Side-chain substitutions in an antibody Fv directed at a DUF4926 protein

The starting design was an antibody Fv modelled against a DUF4926 domain-containing protein from Eubacteriales, where it sat across a group of strands and their adjoining loops. All structures and binding effects described here were predicted by computation, and none was measured.

Target sequence: MYYKQVMLYAVRTPCGEDVIEGEFVGVRTKSGNEYYGILYDVGSEELKVVVVTDSDKEVSIKYSDIESLSPESKDF

Starting design: VH: EVQLVESGAEVKKPGSSVKVSCKASGGTSPIYSYTWVRQAPGQGLEWVGGFFNIVDRRNYAQKFQGRVTITADESTSTAYMELTSLTSEDTAVYYCARRDYKADSYSIPWGQGTLVTVSS VL: DIQLTQSPSSLSASVGDRVTITCQASQDIEGFLNWYQQKPGKAPNLLIYDASKLQTGVPSRFRGSGSGTDFTFTISSLQPEDIATYYCQQKYSSPWTFGQGTRLEIK

A model of the two together, with the target as the first chain:
């Protein structure tokens, strides 16, 4: 076990909740798509999520396309 | 740029085990995954399994379930793949690959490969 | 499991030619398809991810396109250093699977 410093960005939702890079998240888009995975990139216009359930697919989701974003419990 | 160096070639007897290491150097992200792929002589690429650090998830191809263990030591930036109960059909070059999840860059470096020869 | 079938299995072309390789998936994999180059005696090297996006540092003569089940990989002007075997690979679902490979030789 060892300690190391990391830099993680967060996104603030319209409800005032901060969601941090490295968190497991659920994202629902306005078109009805749902993504569950790790938020790994908080960009200026979009988020990037790796869907870690089985295949590590990576999706970019523009903020304008987000209906809801929330932290989720990890699946154990 | 992340670079991966795998352990040296090994010659094994049937029924034994092998543990291949994959050491990463260079820039790193706190969110990363390893992938292990093998290639038998003259054959194509076959996925063995993977590891995702932040959720501590391990996935293995069904044909390796029960025989393979993929681990990582974050303090040394080294991943390991251990394969047990070896047969001649396990003779292959074993590759590791690593994805560091970070902004504005998409790169999957691969190790140089570790030849594992299983002979009676 | 998702099967990937590449066409052709091998081809020969001249320097400067346009080279096209196809990959067909046994089911809809959206855009979650990668292309790898493997030179003799070397590890695979990612060229194209998510059907059409280039890995950092990959020359622009390499292109990928397609979605769903039908994918195309193109080299716009073949160079001598492009002698290799090319593989498609899906990351839509586990287990990850690879196409059987396409061996490219220079005439």
């Amino acid at each position: 076990m060892y300690y190391k410093q990391v830099m993680l960005y967060a996104v603030r939702t319209p409800c005032g909740e901060d969601v941090i890079e490295g968190e497991f998240v659920g994202v629902r888009t306005k078109s009805g798509n749902e993504y569950y995975g790790i938020l790994y990139d908080v960009g200026s216009e979009e988020l990037k999520v790796v869907v870690v359930t089985d295949s590590d697919k990576e999706v970019s989701i523009k903020y304008s396309d987000i209906e809801s974003l929330s932290p989720e419990s990890k699946d154990f | 740029e992340v670079q991966l160096v795998e352990s040296g070639a090994e010659v094994k007897k049937p029924g034994s085990s092998v543990k291949v290491s994959c050491k990463a150097s260079g820039g790193t992200s706190p969110i990363y995954s390893y992938t292990w792929v093998r290639q038998a002589p003259g054959q194509g690429l076959e996925w063995v399994g993977g590891f995702f650090n932040i959720v501590d998830r391990r996935n293995y191809a069904q044909k390796f379930q029960g025989r393979v263990t993929i681990t990582a030591d974050e303090s040394t930036s080294t991943a390991y793949m251990e394969l047990t109960s070896l047969t001649s059909e396990d003779t292959a070059v074993y590759y590791c690959a690593r994805r560091d999840y970070k902004a504005d860059s998409y790169s999957i470096p691969w190790g140089q490969g570790t030849l594992v020869t299983v002979s009676s | 499991d998702i099967q990937l079938t590449q066409s052709p299995s091998s081809l020969s072309a001249s320097v400067g030619d346009r080279v096209t390789i196809t990959c067909q998936a046994s089911q809809d994999i959206e855009g979650f398809l990668n292309w790898y180059q493997q030179k003799p005696g070397k590890a695979p090297n990612l060229l194209i991810y998510d059907a059409s996006k280039l890995q950092t540092g990959v020359p622009s003569r390499f292109r990928g396109s397609g979605s769903g089940t039908d994918f195309t990989f193109t080299i716009s002007s073949l160079q001598p250093e492009d002698i290799a075997t090319y593989y498609c690979q899906q990351k839509y679902s586990s287990p990850w699977t690879f196409g059987q490979g396409t061996r490219l030789e220079i005439k």

Binder residues are marked HC (heavy chain) or LC (light chain), and numbering is sequential along each chain, without an antibody numbering scheme. HC I31 in CDR-H1 and HC F52, I54 and V55 in CDR-H2 covered a largely hydrophobic surface formed by target I38, Y40, V50 and V52. From CDR-H3, HC Y101 lay against target Y40, V50 and E58. Salt bridges joined HC R57 to target D56, and HC R99 and LC K91 to target E58, while the light chain loops followed target D54 to K57. Each candidate was made from, and compared with, the best design up to that point, termed the template.

1. Binding was evaluated for I to F at HC position 31 with Y to F at HC position 101, which greatly hurt predicted binding. HC F31 left target I38 and lay against L8, E21, G22 and Y40. HC F101 kept the tyrosine's neighbours, while HC Y106 lost its contact with target E58. The larger residue at HC 31 may have fitted poorly, but its effect could not be separated from that of the missing hydroxyl.

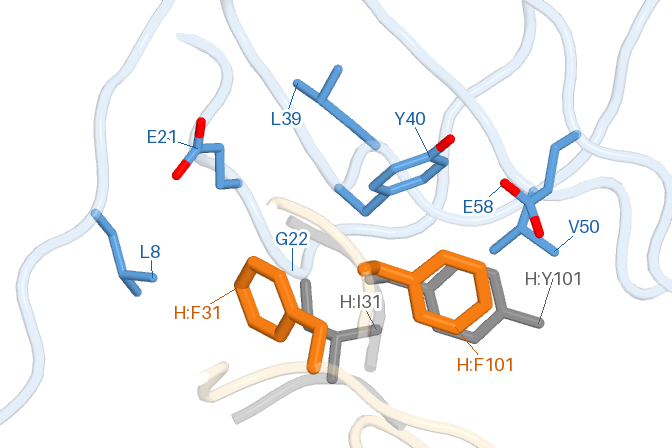
I to F at HC 31 and Y to F at HC 101, with old side chains gray, new ones orange, and target residues including L8, E21, Y40 and E58 blue. Only one of the repeated predictions is pictured each time, with dashes for its possible hydrogen bonds; the text follows the consensus of the predictions, so the two can differ.

2. If I to Y at HC position 31 were made alone, binding would be expected to suffer severely. The isoleucine had rested on target I38 and Y40, whereas with tyrosine the antibody could not be placed reliably. Together with the first candidate, this suggested that the site accommodated a compact aliphatic group more readily than an aromatic ring.

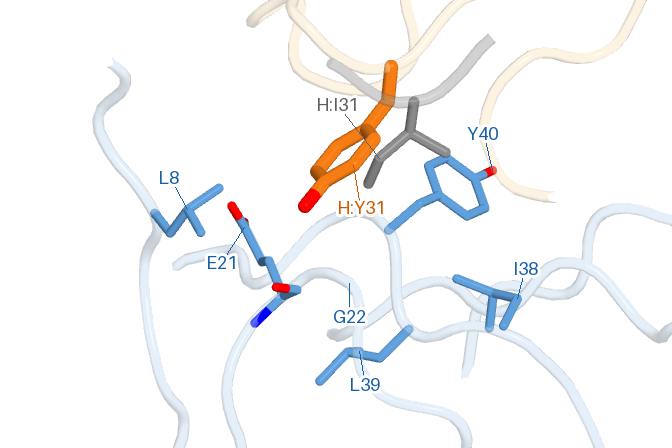
I to Y at HC 31, shown with target L8, E21, G22, I38 and Y40.

3. Introducing D to L at HC position 104 and Y to R at HC position 106 sharply decreased predicted affinity. In the template's CDR-H3, HC D104 had only grazed target D41, and HC Y106 had leaned on target E58. The candidate had no dependable binding geometry, so its contacts could not explain the loss.

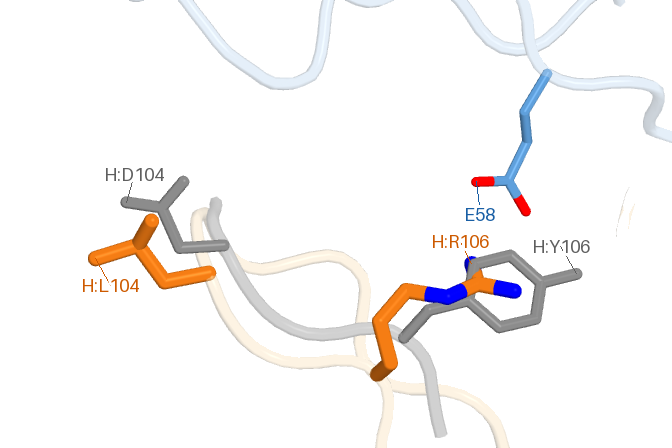
D to L at HC 104 and Y to R at HC 106, laid onto the earlier design's pose beside target E58.

4. P to R at HC position 30, applied with S to K at LC position 94, yielded a tighter predicted binder, which became the template. HC R30 gave up the proline's contact with target V6 without finding a stable partner. In CDR-L3, LC K94 exchanged contact with target D54 for packing against S55 and a salt bridge with D56. Elsewhere, the backbones of HC A103 and D104 gained hydrogen bonds to target Y40 and D41, respectively. The lysine plausibly suited this acidic stretch, although neither mutation was tested alone.

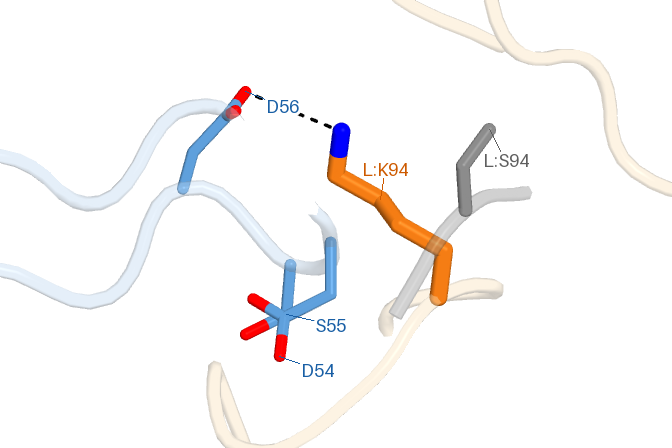
S to K at LC 94, shown with target D54, S55 and D56.

5. Evaluation of R to K at HC position 57 indicated that it hurt modelled binding. The arginine had formed a salt bridge with target D56 and a hydrogen bond to the backbone of V52; the lysine merely brushed target V52 and T53. Since the charge was conserved, the reach and hydrogen-bonding geometry of the guanidinium group probably mattered.

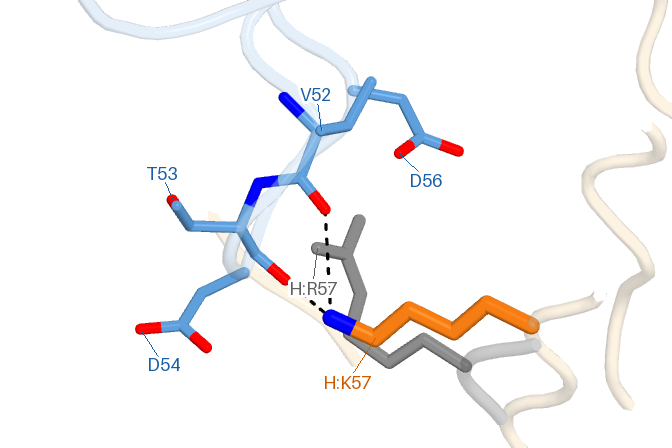
R to K at HC 57, shown with target V52, T53, D54 and D56.

6. Were Y to D at HC position 101 and S to G at LC position 93 made together, binding would be heavily compromised, according to the prediction. HC D101 still met target Y40 but lost V50 and E58, and its carboxylate lay near that of target D41. LC G93 lost the serine's marginal contact with target S55. The antibody shifted, drawing HC F52 off target V52 and D56. Lost ring packing and charge repulsion were plausible causes, though the glycine may have contributed.

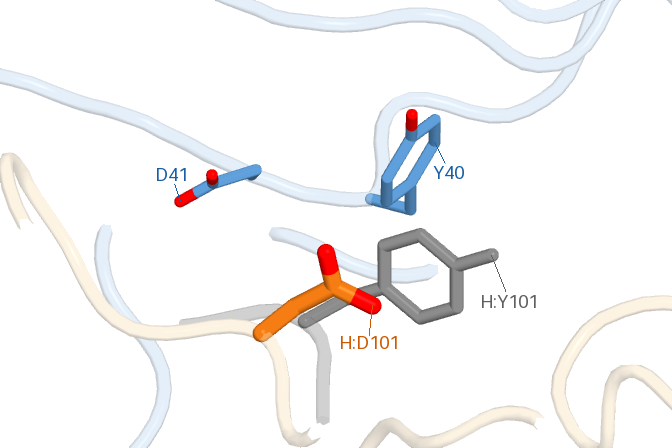
Y to D at HC 101 near target Y40 and D41, with the old binder laid onto the new pose.

7. Introducing R to L at HC position 57 and Y to M at HC position 101 greatly lowered computed affinity. HC L57 touched target V52 but could supply neither the backbone hydrogen bond nor the salt bridge with target D56. HC M101 retained target Y40, V50 and E58 as neighbours. The loss of the arginine echoed candidate 5, and replacing a rigid ring with a flexible chain may have added to the cost.

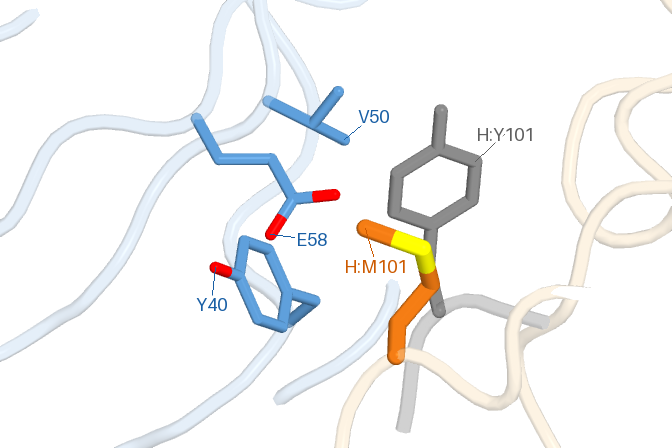
Y to M at HC 101, shown with target Y40, V50 and E58.

8. D to E at HC position 104, combined with Y to R at LC position 92, gave a far looser binder in the model. HC E104 lost the backbone hydrogen bond to target D41. LC Y92 had lain along target K57 and hydrogen-bonded through its backbone to S55, whereas LC R92 brought a positive charge close to that lysine. The salt bridge between HC R57 and target D56 also disappeared, so both repulsion and lost polar contacts may have been involved.

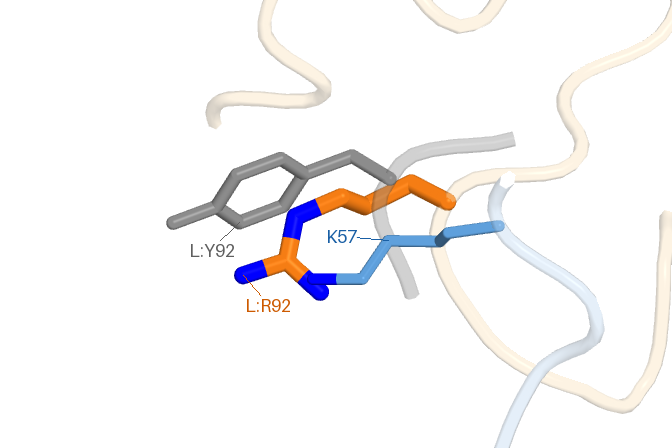
Y to R at LC 92, shown with target K57.

9. Binding was assessed for Y to V at HC position 101 with K to V at HC position 102, a pair predicted to hurt it badly. HC K102 had scarcely reached target Y40, while HC Y101 had spanned target Y40, V50 and E58. A valine was probably too short to cover that surface, but no trustworthy arrangement of the complex emerged to confirm this.

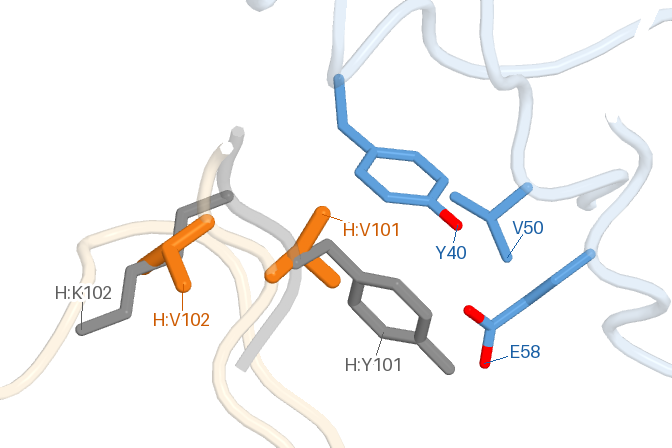
Y to V at HC 101 and K to V at HC 102, laid onto the earlier design's pose with target Y40, V50 and E58.

10. If I to D at HC position 31 and F to Y at LC position 32 were made, much weaker binding would be expected. HC I31 had contacted target G22 and I38 in this template, and the aspartate kept only a faint contact with I38. In CDR-L1, LC Y32 stayed on target K57 but lost V59. Placing a carboxylate beside a hydrophobic side chain seemed the likelier liability, although this pair alone could not establish that.

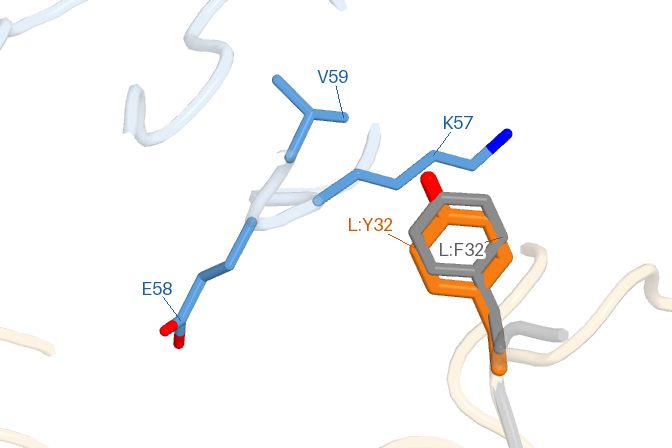
F to Y at LC 32, shown with target K57, E58 and V59.

11. Introducing A to R at HC position 103 increased predicted affinity, and the mutation was carried forward. The alanine had touched target D41 and shared a main-chain hydrogen bond with Y40. The arginine preserved these interactions and extended to target Y9 and E21, forming a salt bridge with the latter. HC Y106 also regained target E58, while LC Y92 lost its hydrogen bond to target S55. The gain probably arose because a long, cationic side chain could reach an acidic patch inaccessible to alanine.

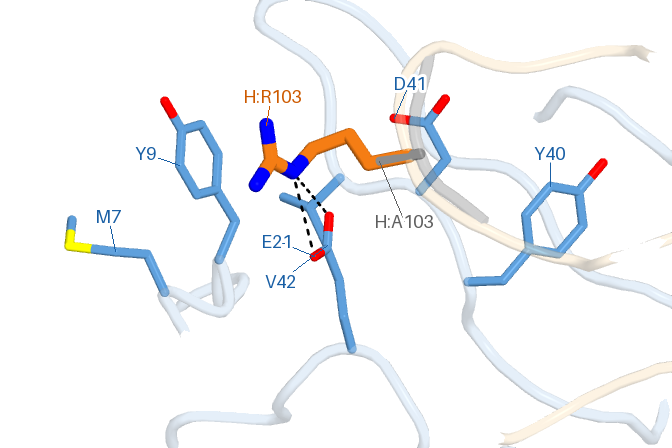
A to R at HC 103, shown with target M7, Y9, E21, Y40 and D41.

12. F to Y at LC position 32, applied alone, yielded a binder predicted to be about equivalent to the template, and was not retained. Either ring rested against target K57, and a new hydrogen bond from HC R103 to the backbone of target M7 brought no evident benefit. This tolerance pointed to HC D31 as the main problem in candidate 10, although the template had changed in between.

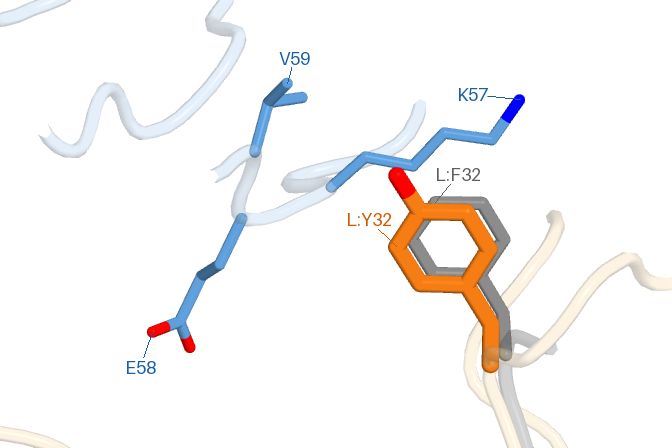
F to Y at LC 32, beside target K57, E58 and V59.

13. Binding was evaluated for I to V at HC position 54 with Y to N at HC position 101, which hurt it severely in the model. HC V54 remained on target I38 but lost a backbone hydrogen bond to K74. HC N101 formed hydrogen bonds with target E21 and Y40 while abandoning V50 and E58. The antibody moved, separating HC I31 from target I38 and HC F52 from target V52 and D56. The new polar contacts apparently did not compensate for the lost packing.

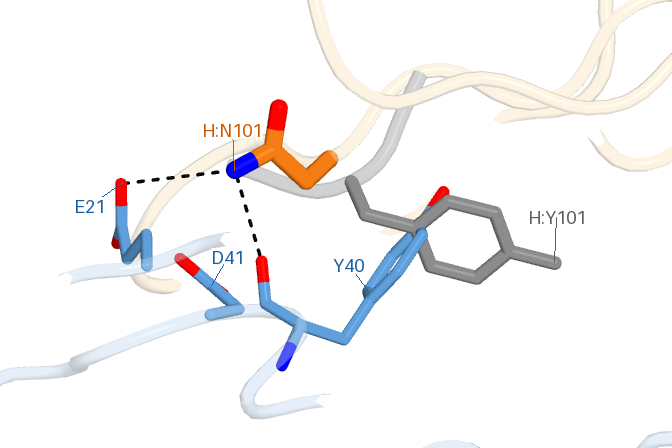
Y to N at HC 101 near target E21, Y40 and D41, with the old binder laid onto the new pose.

14. With V to M at HC position 55 and K to Y at LC position 94, binding would be expected to improve, and this candidate became the template. HC M55 contacted target F24 and V52, as the valine had. LC Y94 replaced the salt bridge to target D56 with a hydrogen bond and lay against S55 and D56. HC F52 gained contact with target I38, and LC Y92 a backbone hydrogen bond to target K57. Either new side chain may have fitted its surface more fully, but their contributions were not separated.

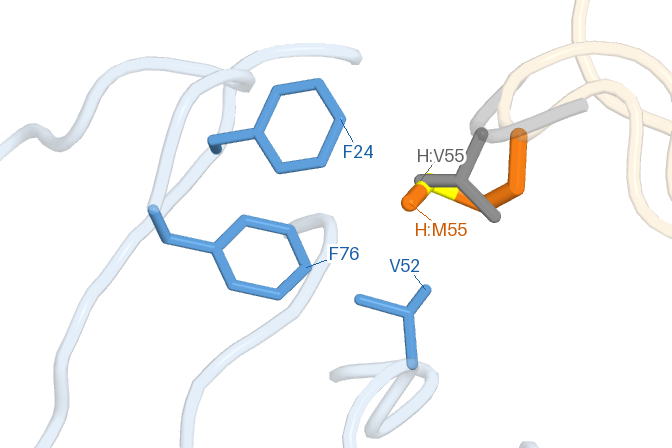
V to M at HC 55, shown with target F24, V52 and F76.

15. Introducing R to T at HC position 99 caused a large fall in predicted affinity. The arginine had formed a salt bridge with target E58, which the short, neutral threonine hardly reached. HC Y101 gained a hydrogen bond to that glutamate, but the acidic LC D50 now lay close to it. The arginine therefore seemed to supply charge compensation that a hydrogen bond could not replace.

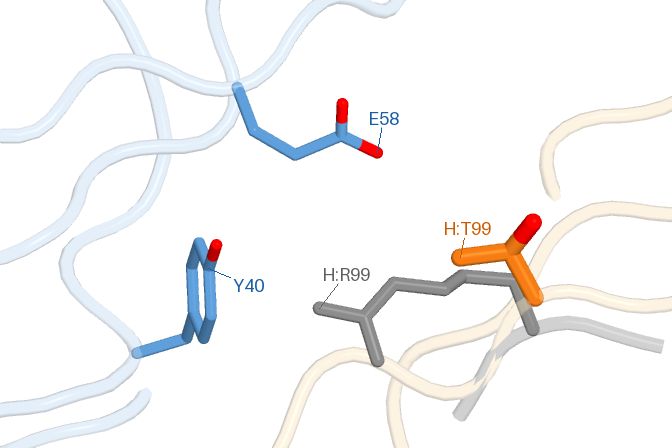
R to T at HC 99, shown with target Y40 and E58.

16. F to L at HC position 52 yielded a looser predicted binder. The phenylalanine had bridged target I38, V50 and V52, whereas the leucine reached only V52. HC R103 also lost its main-chain hydrogen bond with target Y40. Hydrophobic character alone appeared insufficient here, probably because the breadth of the ring was needed to span the patch.

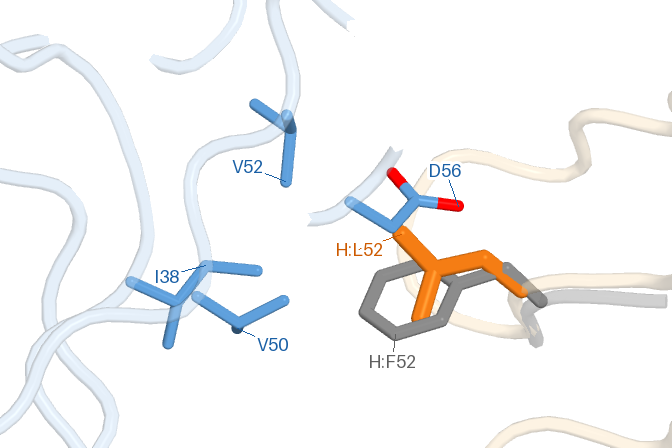
F to L at HC 52, shown with target I38, V50, V52 and D56.

17. Binding was examined for R to T at HC position 103, which was predicted to hurt it. The threonine hydrogen-bonded to target E21 and touched D41, but lacked the salt bridge, the packing against target Y9, and the hydrogen bonds to the backbones of target M7 and Y40. As with alanine, the comparison suggested that length and positive charge were useful at this site.

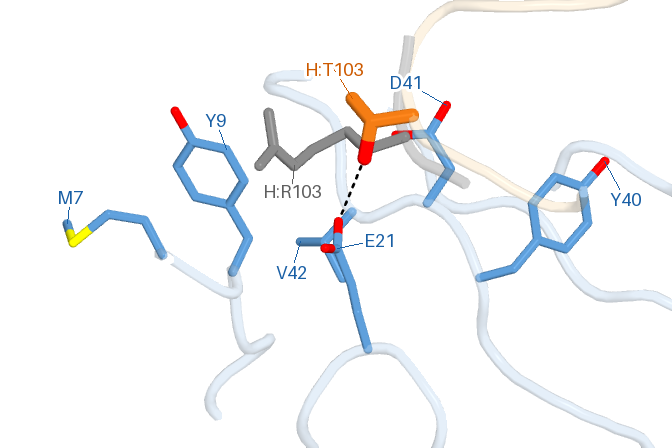
R to T at HC 103, shown with target M7, Y9, E21, Y40 and D41.

18. If F to K at HC position 52 were made, modelled binding would be compromised. The lysine kept target V50, hydrogen-bonded to the backbones of V51 and S55, and formed a salt bridge with D56. However, it left target I38 and V52, and HC R57 lost its own salt bridge with target D56. The lysine may thus have taken over an existing charge pair while sacrificing hydrophobic coverage.

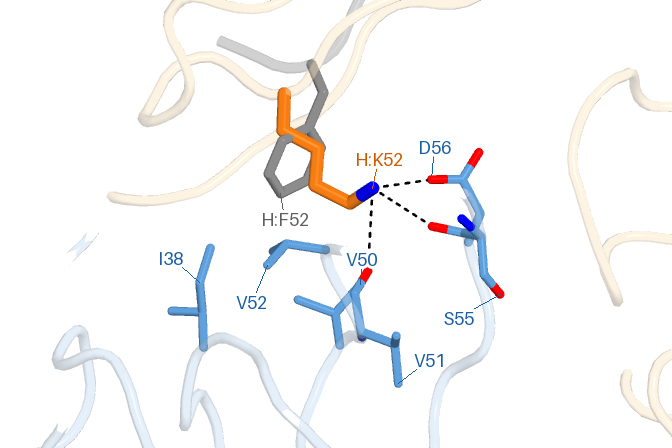
F to K at HC 52, shown with target I38, V50, V51, V52, S55 and D56.

The best design overall was candidate 14, which had a confidently modelled interface and was predicted to bind far better than the starting design. It carried P to R at HC position 30, V to M at HC position 55, A to R at HC position 103 and, by way of lysine, S to Y at LC position 94.

Final design: VH: EVQLVESGAEVKKPGSSVKVSCKASGGTSRIYSYTWVRQAPGQGLEWVGGFFNIMDRRNYAQKFQGRVTITADESTSTAYMELTSLTSEDTAVYYCARRDYKRDSYSIPWGQGTLVTVSS VL: DIQLTQSPSSLSASVGDRVTITCQASQDIEGFLNWYQQKPGKAPNLLIYDASKLQTGVPSRFRGSGSGTDFTFTISSLQPEDIATYYCQQKYSYPWTFGQGTRLEIK

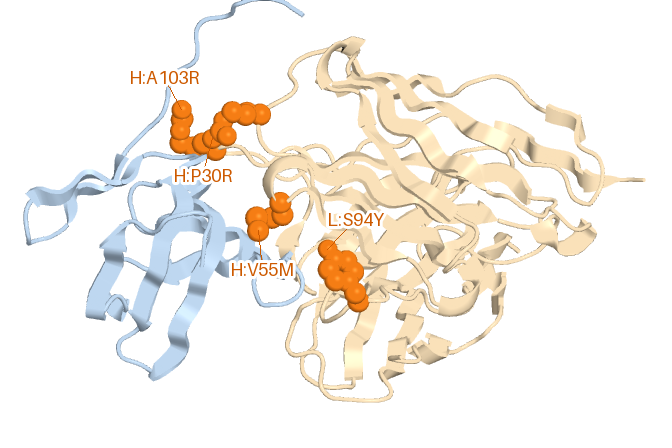
The final complex, with the target pale blue, the binder pale orange and the side chains that differ from the start as orange spheres.

Taken together, the predictions favored a binder that covered the target's hydrophobic strands and met the surrounding carboxylates with arginine. Coverage came from a compact aliphatic residue at HC 31 against target G22 and I38, and a phenyl ring at HC 52 across target I38, V50 and V52, supported by HC I54 and M55. Tyrosine at HC 101 spanned target Y40, V50 and E58; every candidate that replaced it fared far worse, although each also carried another mutation. Arginine was preferred at HC 57 for target D56, at HC 99 for target E58 and at HC 103 for target E21. On the light chain, the favored design placed aromatic residues at LC 32, 92 and 94 along target S55 to K57, with either phenylalanine or tyrosine acceptable at LC 32.

The predictions disfavored aromatic or acidic residues at HC 31, leucine or lysine at HC 52, and shorter substitutes for the salt-bridging arginines, even lysine at HC 57. Paired mutations also cautioned, less conclusively, against adding negative charge beside target D41 or positive charge beside target K57. New hydrogen bonds were not favored when they came at the expense of the central ring packing or the salt bridge from HC R99 to target E58.